The target is tRNA (guanine-N(1)-)-methyltransferase from the Patescibacteria group.

Target sequence: MVLKIEPIYKALKSIKKKKKSRVILFSAGGKTLTQKDLQRLKKYDQLILICGRYEGVDNRVAEHLVDEEISIGSYVLTGGEIPVMVLVDGITRLLPGVLGNLESPKDESFSKETPMGQAELEYPQYTKPEKFKSWKVPEVLLSGNHGKIKEWREKQKKAIRN

Starting minibinder: QERRRRDAERILALLRAFAADNNEGSIASSGYEISFEIIIVEDDDDPVFIIVLRIRRRRRRRRRHDQ

A model of the two together, with the target as the first chain:
């Protein structure tokens, strides 16, 4: 059964909106949430987050009542409540000073894109031991050659592999 | 259905706990406060929840006026 639009409309109208407000519907059909979206959305004073059954809300909500429709991936959930937790966690860690290291969010995976618009991953990292069972740390990282290590790491930071 | 509501409300309770922990921890020390208002819409078999998230920068204490 599809949820009726009128109750949703009335509820939205009852909300006192702030200067920077954004209305978001969570659904499977929305644009997949990205790190850039989190950087953008953290700047709002108020986010109004609509959570219903993922495939059971009158489509005119998405068409007329919201500013954007967001998904957290290509799968169907029971509702939008888990996506809201994803958004809140993603935004809160981006607020200045929350992580104690302001450089981490700027350099982490998905914070940059290649010239072709692809998200860039952080380079792979390894710990000791240099060999665990038959699984070795890449030999370039054991070389002590900082130039080759830097070159290797830059190559590894290529776009998301799909 | 009634189970859908119960399960959703349990998830939303986790969200409130998450916010409370952050407001007392790193978010508070960063000068921010987050808060939630939850509105339940269409509550029979298929509730819709509207979560109103506020992100507020705490104001610094005003400087004294010496005049």
């Amino acid at each position: 059964m599809v949820l009726k639009i009128e109750p949703i409309y009335k509820a939205l109208k009852s909300i006192k909106k702030k200067k920077k407000s954004r209305v978001i519907l969570f659904s499977a059909g929305g644009k997949t949430l990205t790190q850039k979206d989190l950087q953008r959305l953290k700047k709002y004073d108020q986010l109004i987050l609509i959570c219903g059954r993922y495939e059971g809300v009158d489509n005119r909500v998405a068409e007329h009542l919201v500013d954007e429709e967001i998904s957290i991936g290509s799968y169907v959930l029971t509702g939008g409540e888990i996506p809201v937790m994803v958004l809140v966690d993603g935004i809160t860690r981006l607020l200045p000073g929350v992580l104690g290291n302001l450089e981490s969010p700027k350099d982490e995976s998905f914070s940059k894109e290649t010239p072709m618009g692809q998200a860039e991953l952080e380079y792979p990292q390894y710990t000791k031991p240099e060999k665990f069972k038959s699984w070795k740390v890449p030999e370039v990282l054991l070389s002590g050659n900082h130039g080759k290590i830097k070159e290797w790491r830059e190559k590894q930071k290529k776009a998301i592999r799909n | 259905q009634e189970r859908r509501r119960r399960d959703a409300e349990r998830i939303l309770a986790l969200l409130r706990a998450f916010a409370a922990d952050n407001n007392e921890g790193s978010i508070a020390s960063s000068g921010y406060e987050i808060s939630f208002e939850i509105i339940i819409v269409e509550d029979d078999d298929d509730p819709v929840f509207i979560i109103v998230l506020r992100i507020r920068r705490r104001r610094r204490r005003r400087r004294r006026h010496d005049q």

Every structure and every effect on binding described here is a computer prediction, not a laboratory measurement.

What happens when the binder's second strand takes L53M and I55E?

Prediction: The modelled interface deteriorates. Both positions keep their backbone hydrogen bonds to the target, and Met53 even reaches the target's Val88. Glu55, however, lies against the target's Leu95, where isoleucine was. A charge beside that greasy side chain is a plausible cost, though neither substitution is tried alone.

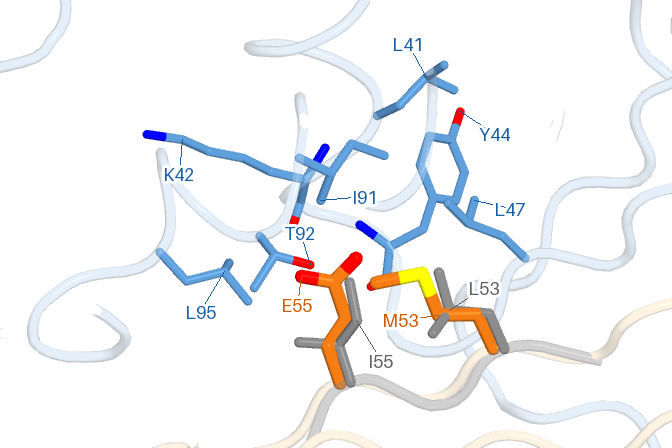
L53M and I55E near the target's Leu47 and Leu95, with old side chains in gray, new ones in orange and target residues in blue. These views use one predicted model apiece and draw its polar contacts as dashes; the text counts only contacts that most of the models share.

How does the starting design respond to N22E, G25R, D45N and I51V?

Prediction: Predicted affinity is higher, and this variant becomes the parent. On the binder's helix, Asn22 had no stable contact, whereas Glu22 rests against the target's Val88 and hydrogen bonds to Thr92, despite the like charge of nearby Asp89. The binder's Asn45 picks up the target's Met1, Val51 keeps isoleucine's contacts with the target's Leu49 and Val84, and Arg25 makes no lasting contact. The new hydrogen bond may help, but the four substitutions share the credit.

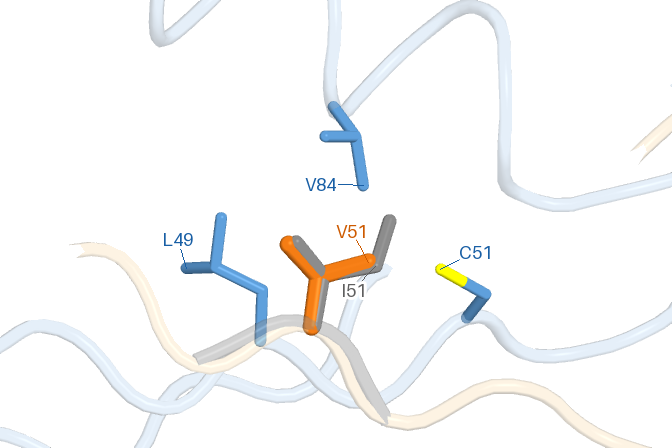
I51V beside the target's Leu49, Cys51 and Val84.

What do F18Y, S30N, V41S and V51E do together?

Prediction: The variant is strongly disfavored by the calculation, which cannot place it reliably on the target. In the parent, all four positions meet nonpolar target side chains: Phe18 touches Met85 and Val88, Ser30 touches Leu95, Val41 touches Pro7 and Ile8, and Val51 touches Val84. Adding polar groups there, especially a charge at 51, probably suits those surfaces poorly.

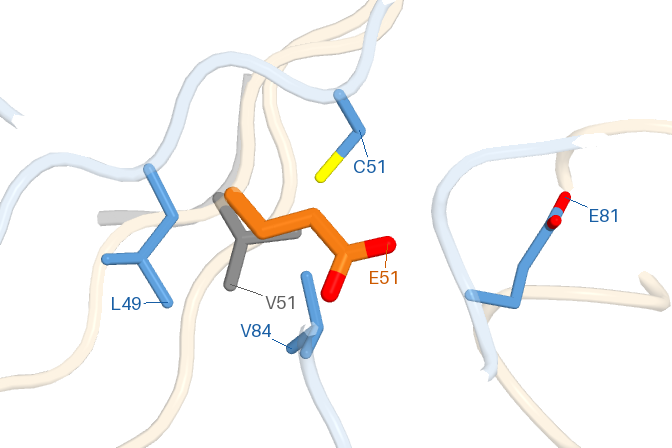
V51E with the target's Leu49, Cys51, Glu81 and Val84.

How do the hydrophobic swaps I11F and I50L fare?

Prediction: This variant is predicted to bind more weakly. The binder's Phe11 still meets the target's Glu81, and Leu50 keeps the target's Leu12 and Ile50 while adding Ala11. Elsewhere, the binder's Val41 loses the target's Ile8. The contacts offer no clear explanation, though leucine is generally less at home in a strand than isoleucine.

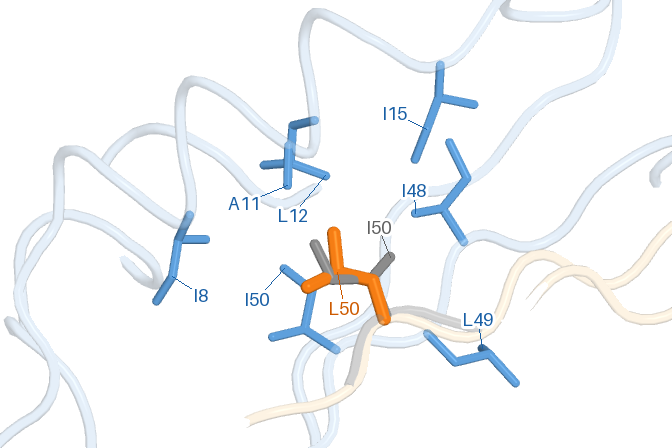
I50L among the target's Ala11, Leu12, Ile15 and Ile50.

What follows from F49W and R54A in the second strand?

Prediction: Predicted affinity is much lower. The binder's Trp49 contacts the target's Cys51 just as phenylalanine did. Ala54 removes a charge clash with the target's Lys18, but also gives up arginine's close contact with that residue. Lost packing or the bulkier ring could be responsible.

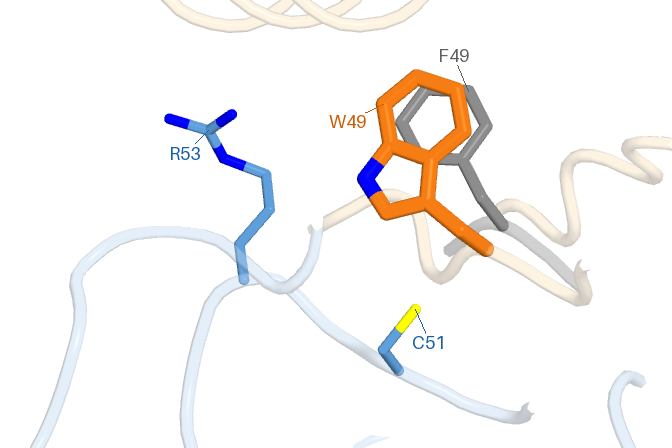
F49W next to the target's Cys51 and Arg53.

What if two binder aromatics change, through F18M and Y32F?

Prediction: The calculation disfavors the pair. The binder's Phe18 spanned the target's Met85 and Val88, while Met18 holds only Val88. Phe32 keeps tyrosine's contacts with the target's Leu95 and Pro96. Reduced coverage of the target helix at position 18 is the more visible loss, although the tyrosine hydroxyl may matter too.

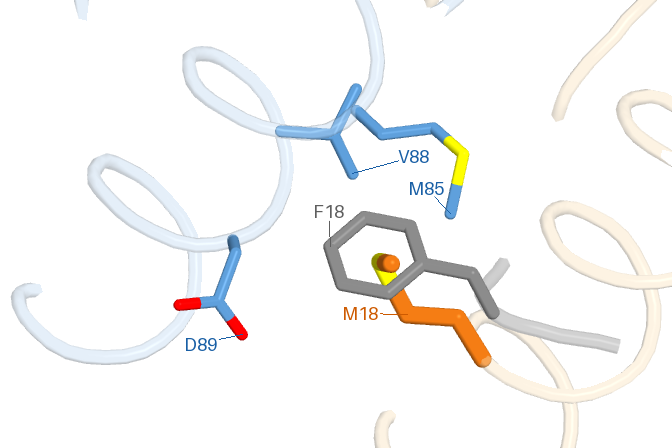
F18M near the target's Met85, Val88 and Asp89, with the old binder laid onto the new pose.

Where do S26D and I50V leave the design?

Prediction: The modelled interface deteriorates sharply. The binder's Ser26 only grazed the target's Leu95, and Asp26 has no persistent partner. Val50, one carbon shorter than isoleucine, merely brushes the target's Leu12 and Ile50, where the parent fits snugly. That suggests an underfilled hydrophobic pocket.

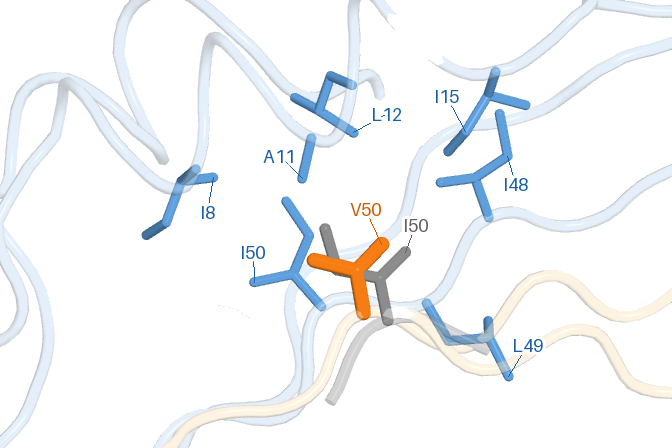
I50V facing the target's Leu12, Ile15, Ile48 and Ile50.

What is the effect of I11V, D43E, N45R and I50T?

Prediction: Binding is predicted to be far weaker. In the binder's loop, Glu43 forms a salt bridge with the target's Lys4, but Asp44 loses its own, and Arg45 lets go of the target's Met1. The binder's Val11 stays against the target's Glu81. Thr50 loses the target's Leu12 and only skims the rest of the pocket, again suggesting that a small side chain serves poorly here.

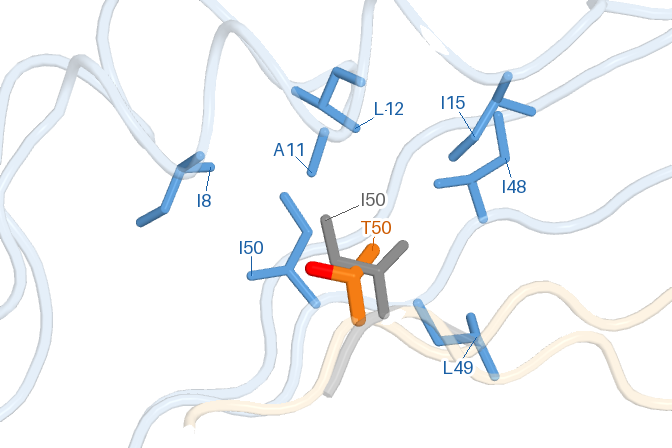
I50T surrounded by the target's Ala11, Leu12, Ile15 and Ile50.

How does the calculation treat F18I, N45F, V51A and R54E?

Prediction: It strongly disfavors them. The binder's Ile18 loses both of phenylalanine's partners, the target's Met85 and Val88. Phe45 retains the target's Met1, and Ala51 retains its Leu49 and Val84. Glu54 trades contact with the target's Lys18 for a hydrogen bond to Gln46. The vacancy at 18 is a likely contributor, and relieving the charge clash at 54 again fails to rescue a variant.

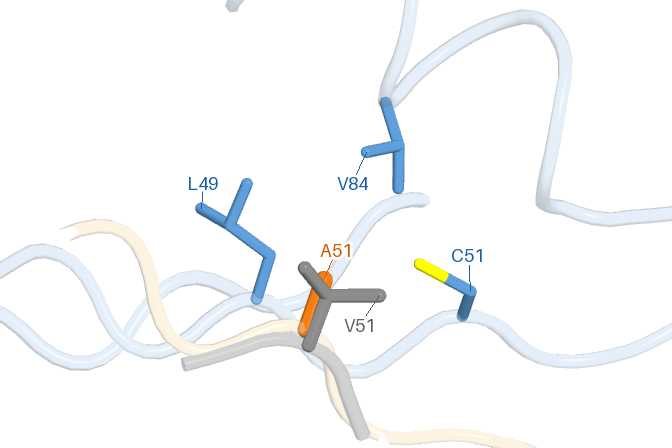
V51A alongside the target's Leu49, Cys51 and Val84.

What comes of S29G, S30G, F36G and V48A?

Prediction: Predicted affinity is lower, and the binder shifts on the target. Gly36 gives up phenylalanine's contact with the target's Val88, and Gly30 loses its Leu95. Gly29 remains peripheral and Ala48 still meets the target's Leu3. The binder's unchanged Phe18 also slips off the target's Met85 and Val88, so the smaller, more flexible residues may loosen neighboring packing.

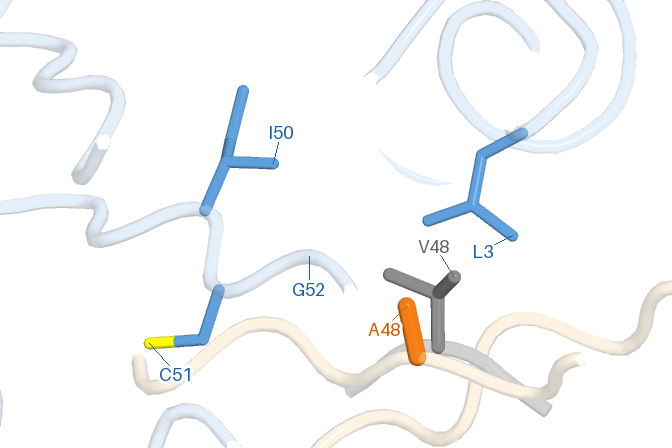
V48A near the target's Leu3, Ile50, Cys51 and Gly52.

What happens with two added positive charges, L14R and E42K?

Prediction: The modelled interface improves, making this the new parent. The binder's Leu14 lay against the target's Met85, and Arg14 now forms a salt bridge with Glu81 on the same target helix. Position 42 only grazes the target before and after. The charge pair is the likeliest source of the gain, though the substitutions arrive together.

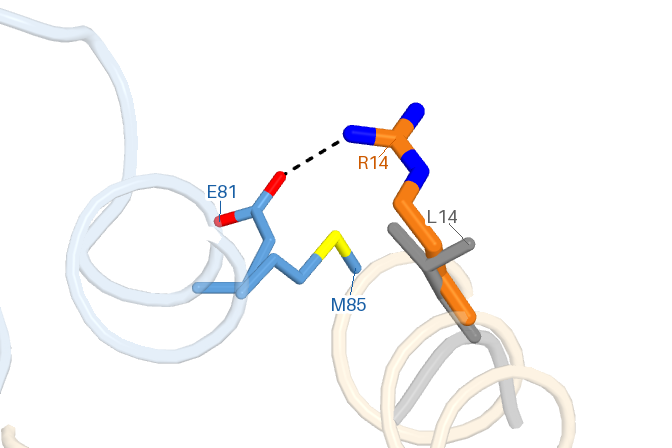
L14R with the target's Glu81 and Met85.

How does the binder's loop respond to K42G and D43P?

Prediction: The variant is predicted to bind more tightly and takes over as parent. Gly42 and Pro43 hardly contact the target, and position 43 actually loosens its hold on the target's Leu3. The gains lie elsewhere: the binder's Arg4 meets the target's Tyr54 and forms a salt bridge with Glu55, while the binder's Asp46 hydrogen bonds to the Tyr54 backbone. Flexible glycine beside rigid proline may reshape the turn to allow this.

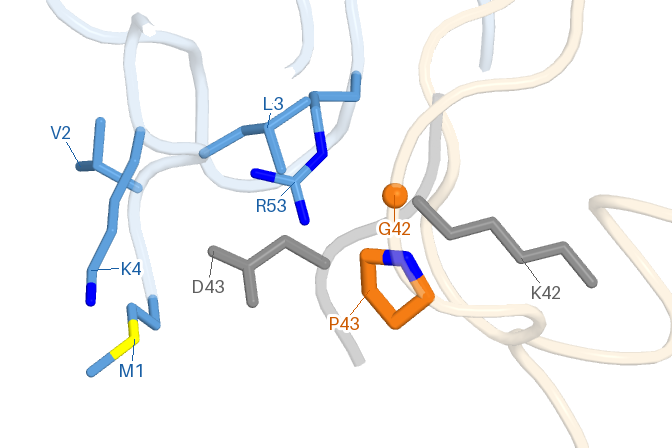
K42G and D43P near the target's Leu3, Lys4 and Arg53.

What do I39F and P47V bring?

Prediction: The modelled interface deteriorates markedly. The binder's Phe39 keeps isoleucine's contact with the target's Ile15, and Val47 gains a backbone hydrogen bond to the target's Arg53. However, two salt bridges vanish: binder Asp46 to target Arg53, and binder Arg4 to target Glu55. Pro47 may help hold the loop in shape while scarcely touching the target itself.

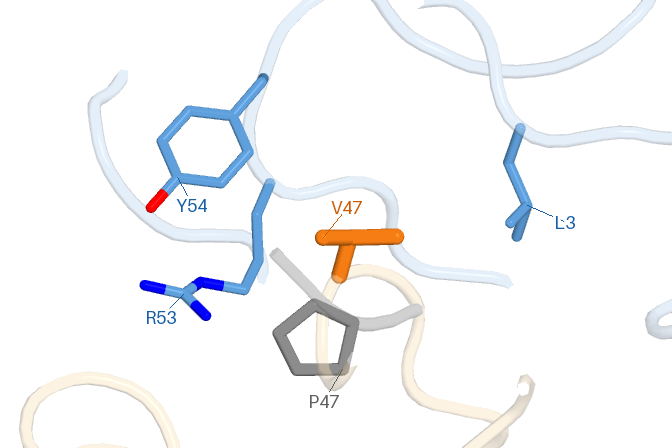
P47V beside the target's Leu3, Arg53 and Tyr54.

And if P47V is paired with F49W?

Prediction: Predicted affinity is far lower. Both new side chains lean on the target's Arg53, but the binder's Asp46 loses a backbone hydrogen bond to that residue, and its Arg4 loses the target's Tyr54 and Glu55. Crowding around Arg53 seems to disturb the existing polar network.

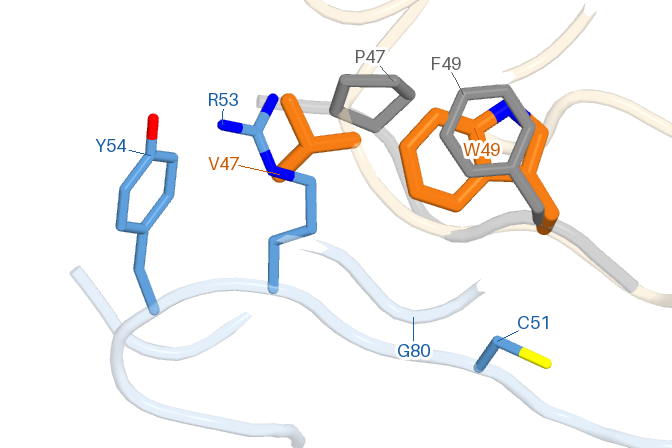
P47V and F49W around the target's Cys51, Arg53 and Tyr54.

How do S29I, Y32M, P43V and V52Y fare as a set?

Prediction: They are heavily disfavored by the calculation, and no dependable binding arrangement emerges. In the parent, the binder's Val52 sits against the target's Ile15 and Gln46, where tyrosine may be too large. The variant also removes the loop's Pro43 and alters Ser29 and Tyr32, which meet the target's Val98, Leu95 and Pro96, so the cause cannot be singled out.

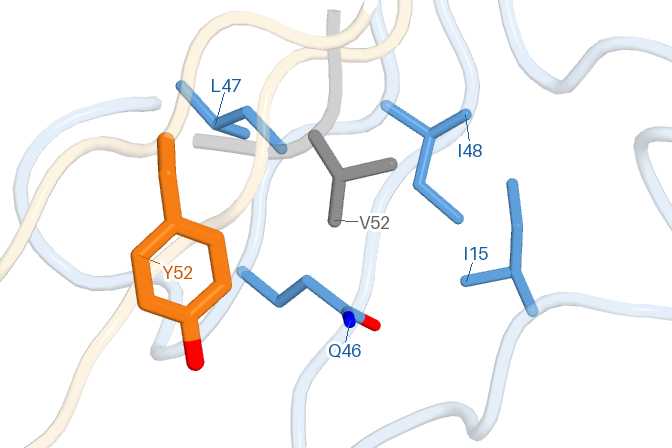
V52Y near the target's Ile15, Gln46 and Ile48, with the variant laid onto the earlier design's pose.

What about Y32M together with S29G?

Prediction: The variant is predicted to bind more weakly. The binder's Gly29 loses the backbone hydrogen bond to the target's Val98, and Met32 only brushes the target's Leu95 and Pro96. Tyrosine's flat ring probably covers that proline better than a flexible chain does.

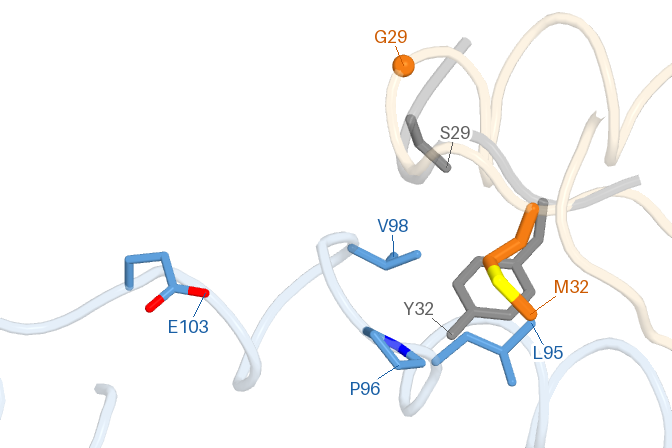
S29G and Y32M with the target's Leu95, Pro96 and Val98.

What results from combining I11T and F49W?

Prediction: The modelled interface deteriorates. The binder's Thr11 keeps the target's Glu81 and adds a hydrogen bond to its Arg53. Trp49 shifts its packing from the target's Cys51 to Gly52 and Arg53, while the binder's Asp46 loses packing and a backbone hydrogen bond there. All three variants containing Trp49 fall behind their parents, which suggests the larger ring fits poorly.

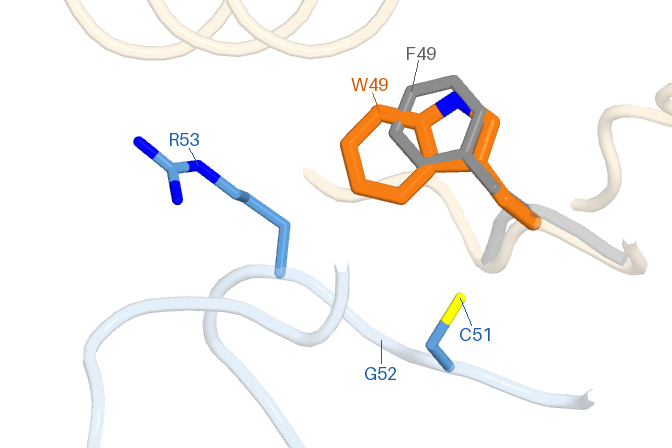
F49W with the target's Cys51, Gly52 and Arg53.

What do the charge-preserving substitutions D46E and R57K do?

Prediction: Predicted affinity is about the same, and the parent stays. The binder's Glu46 keeps the salt bridge to the target's Arg53 but drops aspartate's hydrogen bonds to the target backbone, along with its unfavorable closeness to Glu55. Position 57 has no stable contact either way. The binder's Arg4 also loses the target's Tyr54 and Glu55, so those contacts cannot be essential in every setting.

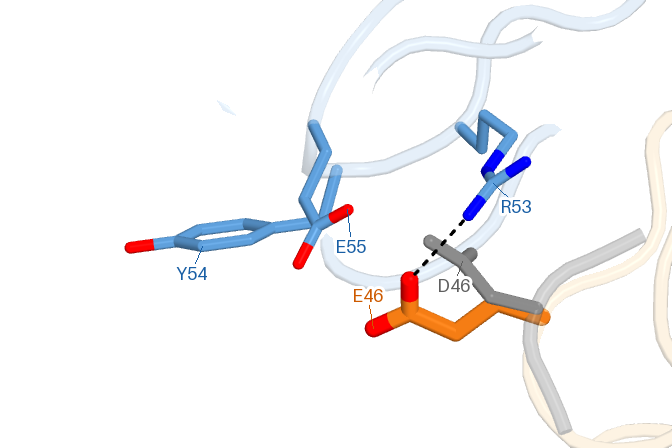
D46E facing the target's Arg53, Tyr54 and Glu55.

The best design overall is the parent that emerged from K42G and D43P. It differs from the start by L14R, N22E, G25R, E42G, D43P, D45N and I51V, and is predicted to bind far more tightly, with a confidently modelled interface.

Final sequence: QERRRRDAERILARLRAFAADENERSIASSGYEISFEIIIVGPDNDPVFIVVLRIRRRRRRRRRHDQ

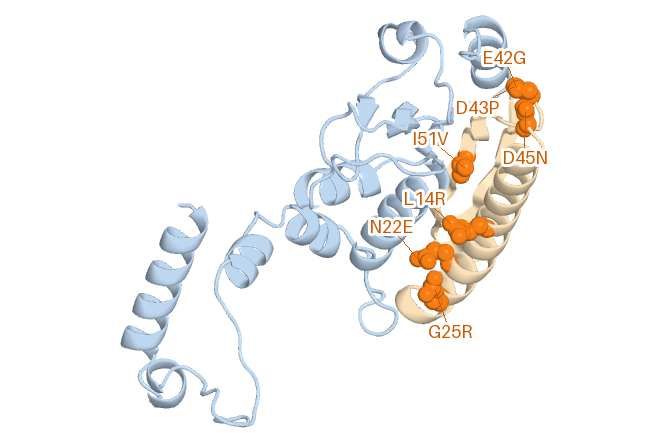
The final complex, with the target in pale blue, the binder in pale orange and side chains that differ from the start as orange spheres.

What does this target want from a binder? Every variant changes several positions, so the lessons are inferences. The predictions favor a strand that pairs with the target's backbone at Leu47, Leu49 and Cys51, through binder positions 53, 51 and 49. Along that strand they favor phenylalanine at 49, isoleucine at 50 to fill the pocket by the target's Leu12, valine at 51 and 52, and a hydrophobic residue at 55. The binder's Phe18 and Phe36 cover the target helix around Val88, and its Tyr32 covers the target's Leu95 and Pro96.

Around this core, the predictions favor polar partners: binder Arg14 for target Glu81, binder Glu22 for target Thr92, and either acidic residue at 46 for target Arg53, in a loop containing Gly42, Pro43 and Pro47. They disfavor variants that shrink position 50, enlarge 49, remove the rings at 18, 32 or 36, replace Pro47 or Arg54, or put a charge against the target's Val84 or Leu95.